User: The site on this Streptomyces zinc finger protein mixes acidic side chains, small hydrophobic patches and exposed loop backbone. How can an antibody Fv satisfy all three?

Target: MTEIVVYELDRPAAAPGGTQRRVRRVHVAPAAPGSHTVAGPRTLCGKDTFAMETTGLRPSEHPGEPWYPTEHASVACPDCDAVMEV

Starting Fv: VH: QVQLVQSGAEVKKPGASVKVSCKASGYTFTSRSMNWVRQAPGQGLEWIGVIRHYTGTTWLDQKFKDRVTITVDKSTSTAYMELSSLRSEDTAVYYCARMARIPIPEYYWGQGTLVTVSS VL: EIVLTQSPATLSLSPGERATLSCRASESLSEFWNRLLNWFQQKPGQPPKLLIHAAFQPASGVPSRFSGSGSGTDFTLTISSLEPEDFAVYFCQQKPATSPTFGGGTKVEIK

In silico complex, binder last:
Amino acid sequence: MTEIVVYELDRPAAAPGGTQRRVRRVHVAPAAPGSHTVAGPRTLCGKDTFAMETTGLRPSEHPGEPWYPTEHASVACPDCDAVMEV
Amino acid sequence: QVQLVQSGAEVKKPGASVKVSCKASGYTFTSRSMNWVRQAPGQGLEWIGVIRHYTGTTWLDQKFKDRVTITVDKSTSTAYMELSSLRSEDTAVYYCARMARIPIPEYYWGQGTLVTVSS
Amino acid sequence: EIVLTQSPATLSLSPGERATLSCRASESLSEFWNRLLNWFQQKPGQPPKLLIHAAFQPASGVPSRFSGSGSGTDFTLTISSLEPEDFAVYFCQQKPATSPTFGGGTKVEIK
Repeated sequence: MTEIVVYELDRPAAAPGGTQRRVRRVHVAPAAPGSHTVAGPRTLCGKDTFAMETTGLRPSEHPGEPWYPTEHASVACPDCDAVMEV
Repeated sequence: QVQLVQSGAEVKKPGASVKVSCKASGYTFTSRSMNWVRQAPGQGLEWIGVIRHYTGTTWLDQKFKDRVTITVDKSTSTAYMELSSLRSEDTAVYYCARMARIPIPEYYWGQGTLVTVSS
Repeated sequence: EIVLTQSPATLSLSPGERATLSCRASESLSEFWNRLLNWFQQKPGQPPKLLIHAAFQPASGVPSRFSGSGSGTDFTLTISSLEPEDFAVYFCQQKPATSPTFGGGTKVEIK
């Protein structure tokens, strides 16, 4: 199963012209069945991915790096991290 | 090839401190967190704490919270665990253990550092 | 905080026999928390070795005779047919981000 990094944003999608949403938390989800680019319905920590932003980052493609983007390291989900790092 | 090489055995008196080092090689040091675990002679395993190498964020077992400091030196790829106010019951082998990543984790341990606390 | 109780403390069996090692959690573990339950093997004079993670998943290079099972409060490590090299102490561990704990261990003695 391929994992995909997803972002929990600080607010729901805004009307055009709204303020830019910020990343509140970085999670990881299994890919949807039959895909390696579409996030499945739940993160590894059990949160719904529907309102999350799917990234193009797959941790399996960068095994020598942290699973999360380093610019968002301070908001990496501890529960997803506990599953990703044994 | 991943290796974790720990500092040598130490003999300490009660009330002293000990700082155990764990030098990592064979992987990108900041890509994995490091656990510290101890084992008293003939006893089970006891988790001490973990540090995320990239952020320096630590989590410590409450039992050790006031006596343990866990740090890293990224430039030397070395993790440290310092235990203060030593007691005789702190006599144990102290291990560093690199966390592994799913789906097929390879988990690596240092060779262990014996710390003996005796009067 | 979750306490893990392992039983029996010592298991004496002959090569070829099935070993069943128990790890009981002090609270029922939900599906997420099962993903954080691990098993380690430790041979004399050596550091521990990861055998099973996420309650069921073998680690790299672990022989097929080792398997994990269980849910809720009761988790089991099974060795389907003991080999002489399986003499060791086995620990379960529950590893959330903030407070991992180990069980007390089960020593497997091969007669």

Expert: It has to match charge, shape and hydrogen bonding together. The structures and outcomes here are all computed, with no affinity measurements behind them. Numbering runs sequentially along each chain, and the reference is the best design so far.

User: What does light-chain P96K do?

Expert: Predicted affinity decreases sharply. The proline only grazes target A82, and the variant has no reliable pose. Proline may hold the shape of CDR-L3, whose neighbouring residues contact the target.

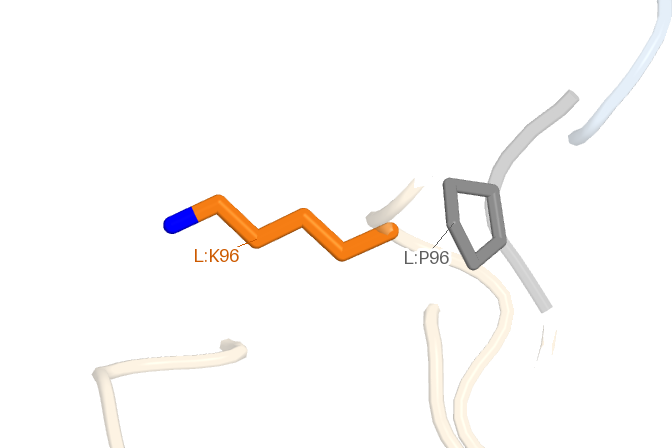
Light-chain P96K, with old side chain gray and new orange; target residues, blue in close-ups, are too distant to appear. In every panel, a dashed line is a polar contact in that particular model; the discussion ignores those that don't recur across predictions.

User: And heavy-chain R32F+R101W?

Expert: This is a far poorer predicted binder. Both arginines hydrogen-bond to target backbone, R32 at P63 and R101 at H62, P63 and E65. Aromatic rings probably cannot replace that network, though no dependable pose emerges and neither edit is isolated.

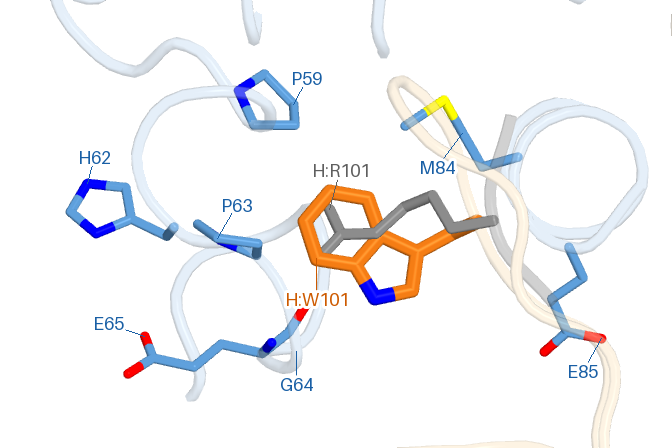
Heavy-chain R101W with target H62, P63, E65 and M84.

User: What about heavy-chain I102T?

Expert: It is predicted to be very harmful. This CDR-H3 isoleucine lies against target V83 and M84 and pairs with the M84 backbone. The variant's placement is uncertain, but threonine may be too short and polar to cover that patch.

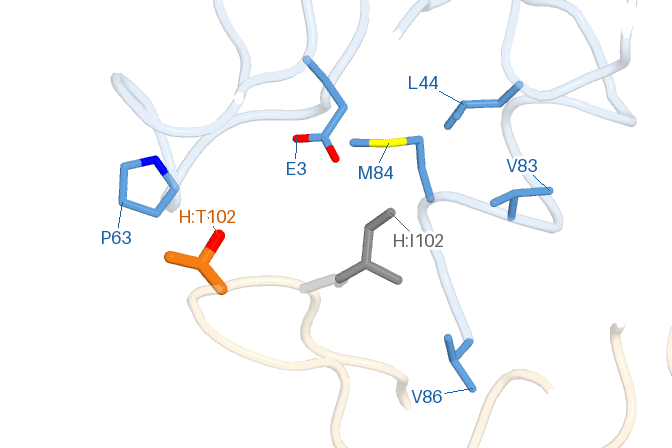
Heavy-chain I102T with target V83, M84 and V86.

User: Next is heavy-chain S33N+T55V+A100G+I102K.

Expert: Predicted affinity increases, making this the reference. Heavy-chain N33 hydrogen-bonds to target D81 as well as E85, while V55 still meets target A73. Heavy-chain G100 and K102 keep the backbone bonds to target V86 and M84, and the lysine's long stem rests on both. The edits share the credit.

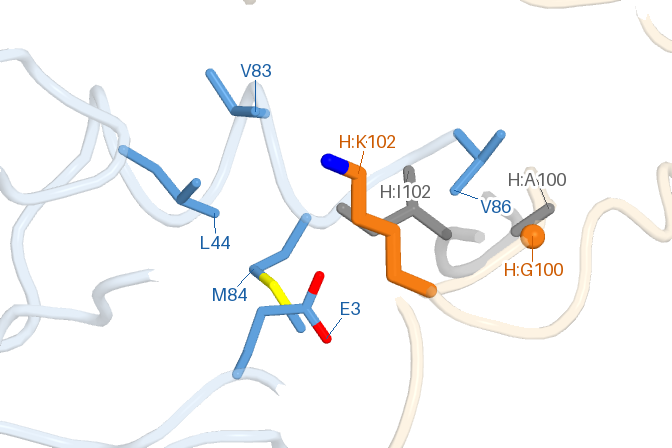
Heavy-chain I102K+A100G with target V83, M84 and V86.

User: How does light-chain K95E fare?

Expert: It gives a much poorer predicted binder, with no convincing pose. The lysine donates hydrogen bonds to the backbone of target E85 and V86. Glutamate cannot, and is probably repelled by this acidic end of the target.

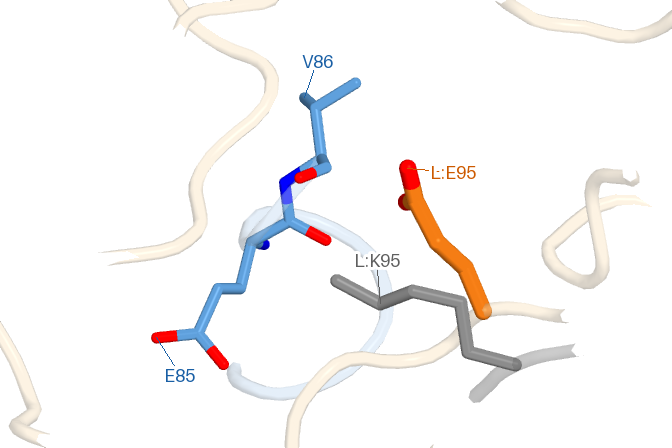
Light-chain K95E with target E85 and V86.

User: And heavy-chain G100H?

Expert: Predicted affinity decreases steeply. Glycine, like alanine before it, bonds backbone to backbone with target V86. The variant cannot be placed confidently, but histidine plausibly crowds that close approach.

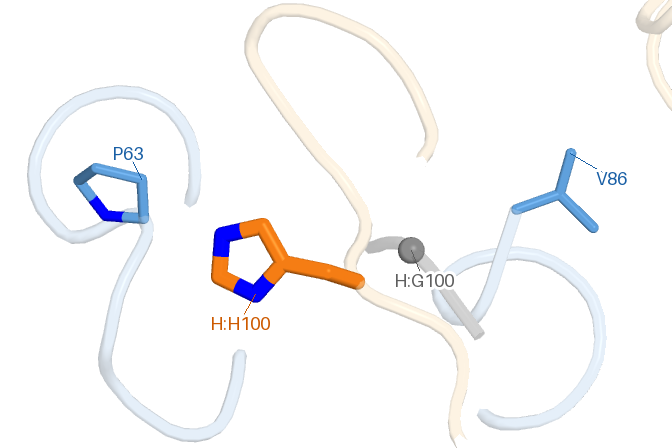
Heavy-chain G100H with target P63 and V86.

User: What happens with heavy-chain S31P?

Expert: The edit is predicted to be very harmful. Serine sits against target E65, and proline yields no trustworthy pose. Its ring may distort CDR-H1 beside the hydrogen-bonding heavy-chain R32.

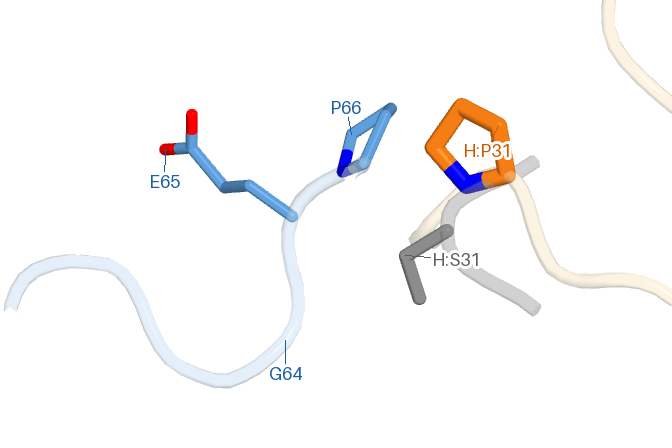
Heavy-chain S31P with target G64, E65 and P66.

User: And heavy-chain M99P?

Expert: This is a better predicted binder and becomes the reference. Proline touches target E85, as methionine does. Some contacts nearby disappear, but light-chain K95 gains a salt bridge to target E85, and heavy-chain K102 a bond to the target V83 backbone. Proline may steady CDR-H3 in a suitable shape.

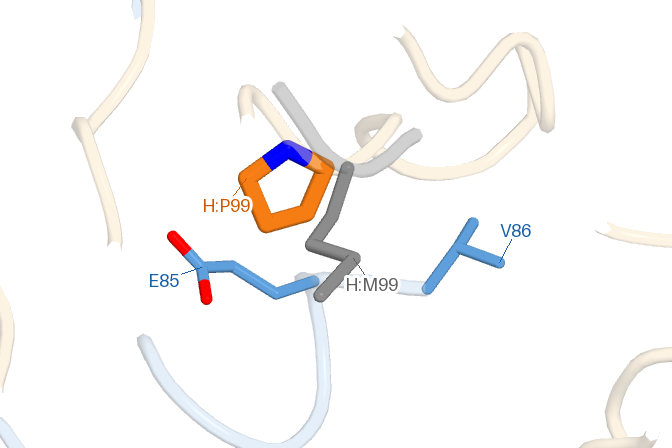
Heavy-chain M99P with target E85 and V86.

User: What about heavy-chain I104R?

Expert: Predicted affinity decreases, so the reference stays. Isoleucine rests on target P63, whereas arginine finds no lasting partner. A nonpolar side chain seems to suit that ring better, even on an acidic target.

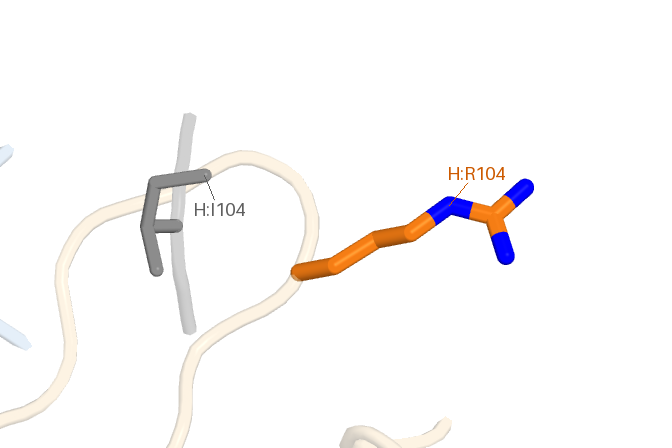
Heavy-chain I104R, with no target residue near enough to draw.

User: Next is heavy-chain H53P.

Expert: Predicted affinity increases greatly, and the edit is carried forward. Neither histidine nor proline steadily touches the target. However, heavy-chain R52 gains contact with target Y68 and a bond to the A73 backbone, while heavy-chain R32 adds one to the target E65 backbone. Proline probably acts indirectly, by shaping CDR-H2.

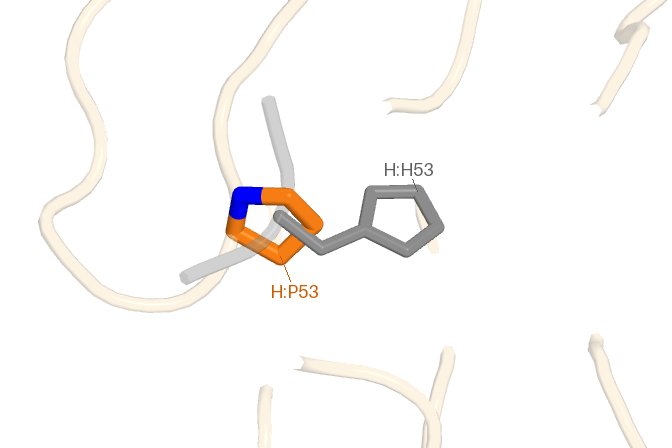
Heavy-chain H53P, with no target residue near enough to draw.

User: How about heavy-chain P103S + light-chain L36V?

Expert: Together they are predicted to be harmful. The proline touches target S60 and P63, and the leucine target V83; neither replacement keeps steady contact. Heavy-chain I104 also leaves target P63. Lost nonpolar packing may be responsible, but the edits cannot be separated.

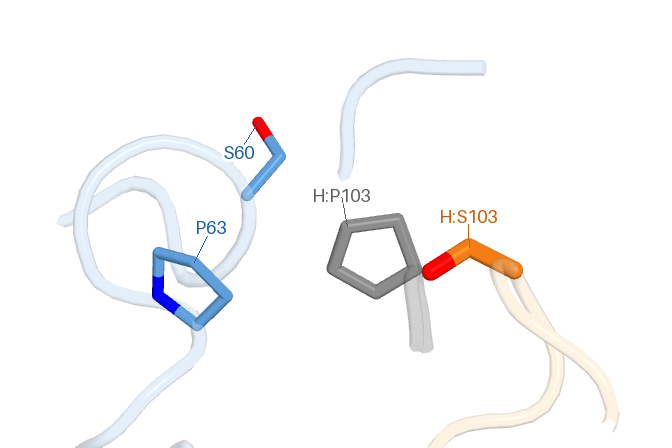
Heavy-chain P103S with target S60 and P63.

User: And heavy-chain S31Y+P103T?

Expert: The pair makes a better predicted binder and the new reference. Tyrosine keeps serine's contacts with target E65 and P66, perhaps covering them more broadly. Threonine loses target S60 and only brushes P63, while heavy-chain K102 gains a salt bridge to target E3. Which edit helps is unresolved.

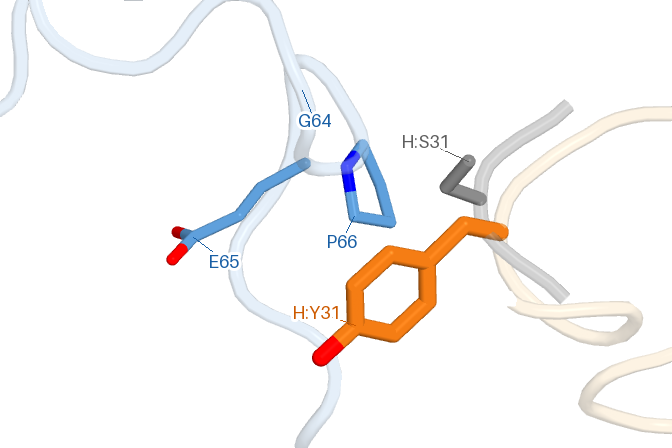
Heavy-chain S31Y with target G64, E65 and P66.

User: What about heavy-chain R32H+Y107N + light-chain F32H+L36I?

Expert: Predicted affinity decreases. Heavy-chain H32 loses the bonds to the backbone of target P63 and E65, and heavy-chain N107 scarcely reaches target V86. Light-chain H32 leaves target G46, and light-chain I36 keeps target V83 but loses A82. Any of these losses could contribute.

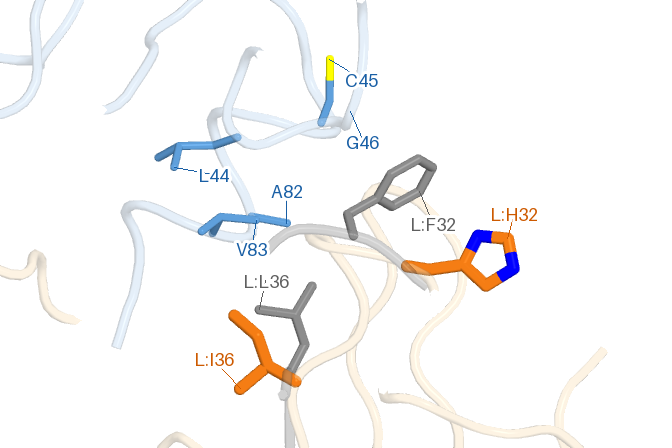
Light-chain L36I+F32H with target G46, A82 and V83.

User: Next is heavy-chain K102I + light-chain A97H.

Expert: The combination is predicted to be harmless but no improvement, so the reference stays. Isoleucine keeps the packing and backbone bond at target M84. The salt bridge to target E3 goes, but light-chain R35 forms one, perhaps compensating. Histidine retains target D79 and loses P78.

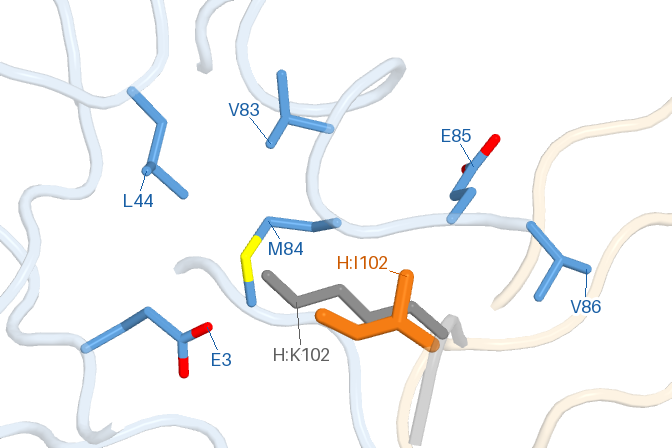
Heavy-chain K102I with target E3, M84 and E85.

User: And heavy-chain Y107E?

Expert: This is a far poorer predicted binder, without a credible pose. Tyrosine lies against target V86. Glutamate removes that aromatic surface and probably brings unwelcome negative charge to the target's acidic tail.

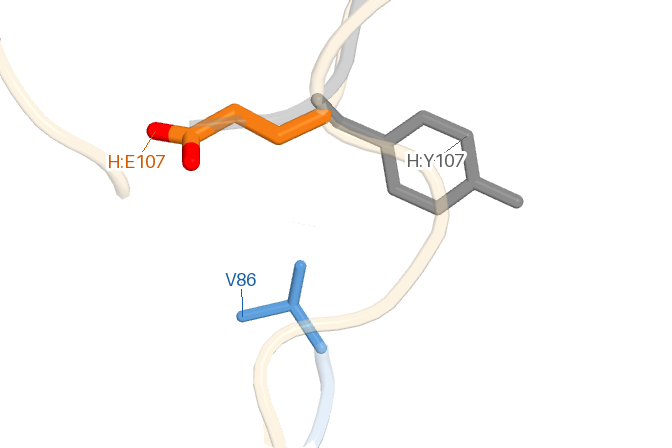
Heavy-chain Y107E with target V86.

User: What does light-chain F32P do?

Expert: Predicted affinity is about unchanged, and the reference holds. Phenylalanine touches target G46, while proline meets L44, C45 and V83. Light-chain L36 loses target A82, so gains and losses may cancel.

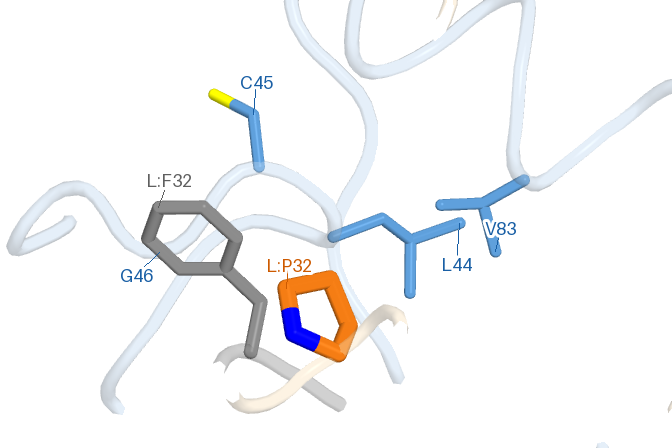
Light-chain F32P with target L44, C45, G46 and V83.

User: Which design comes out best?

Expert: The one carrying heavy-chain S31Y+S33N+H53P+T55V+M99P+A100G+I102K+P103T, with the light chain unchanged. It is a far better predicted binder than the start, with a confidently modelled interface.

Best design: VH: QVQLVQSGAEVKKPGASVKVSCKASGYTFTYRNMNWVRQAPGQGLEWIGVIRPYVGTTWLDQKFKDRVTITVDKSTSTAYMELSSLRSEDTAVYYCARPGRKTIPEYYWGQGTLVTVSS VL: EIVLTQSPATLSLSPGERATLSCRASESLSEFWNRLLNWFQQKPGQPPKLLIHAAFQPASGVPSRFSGSGSGTDFTLTISSLEPEDFAVYFCQQKPATSPTFGGGTKVEIK

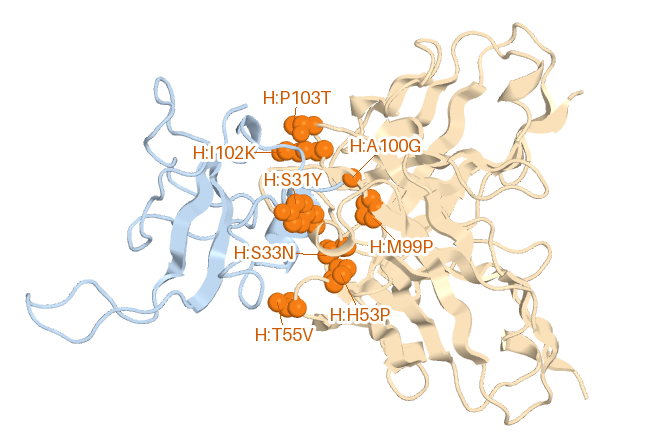
The whole complex, target pale blue and binder pale orange, with side chains changed from the start as orange spheres.

User: So what does this target want from a binder?

Expert: The predictions favor a close grip on its A82 to V86 stretch. That means a small residue at heavy-chain 100 for backbone pairing, isoleucine or lysine at heavy-chain 102 to cover target M84, and an aromatic heavy-chain Y107 against target V86. Light-chain K95 supplies positive charge and hydrogen bonds there, while heavy-chain N33 and R52 engage target D81.

The target's P59 to E65 loop appears to want hydrogen-bond donors, heavy-chain R32 and R101, with nonpolar heavy-chain I104 on target P63. Prolines at heavy-chain 53 and 99 and light-chain 96 are favored, probably for loop shape.

The predictions argue against acidic residues near the target's tail, bulk at heavy-chain 100, threonine at heavy-chain 102, proline at heavy-chain 31, and replacing both loop-binding arginines with aromatics.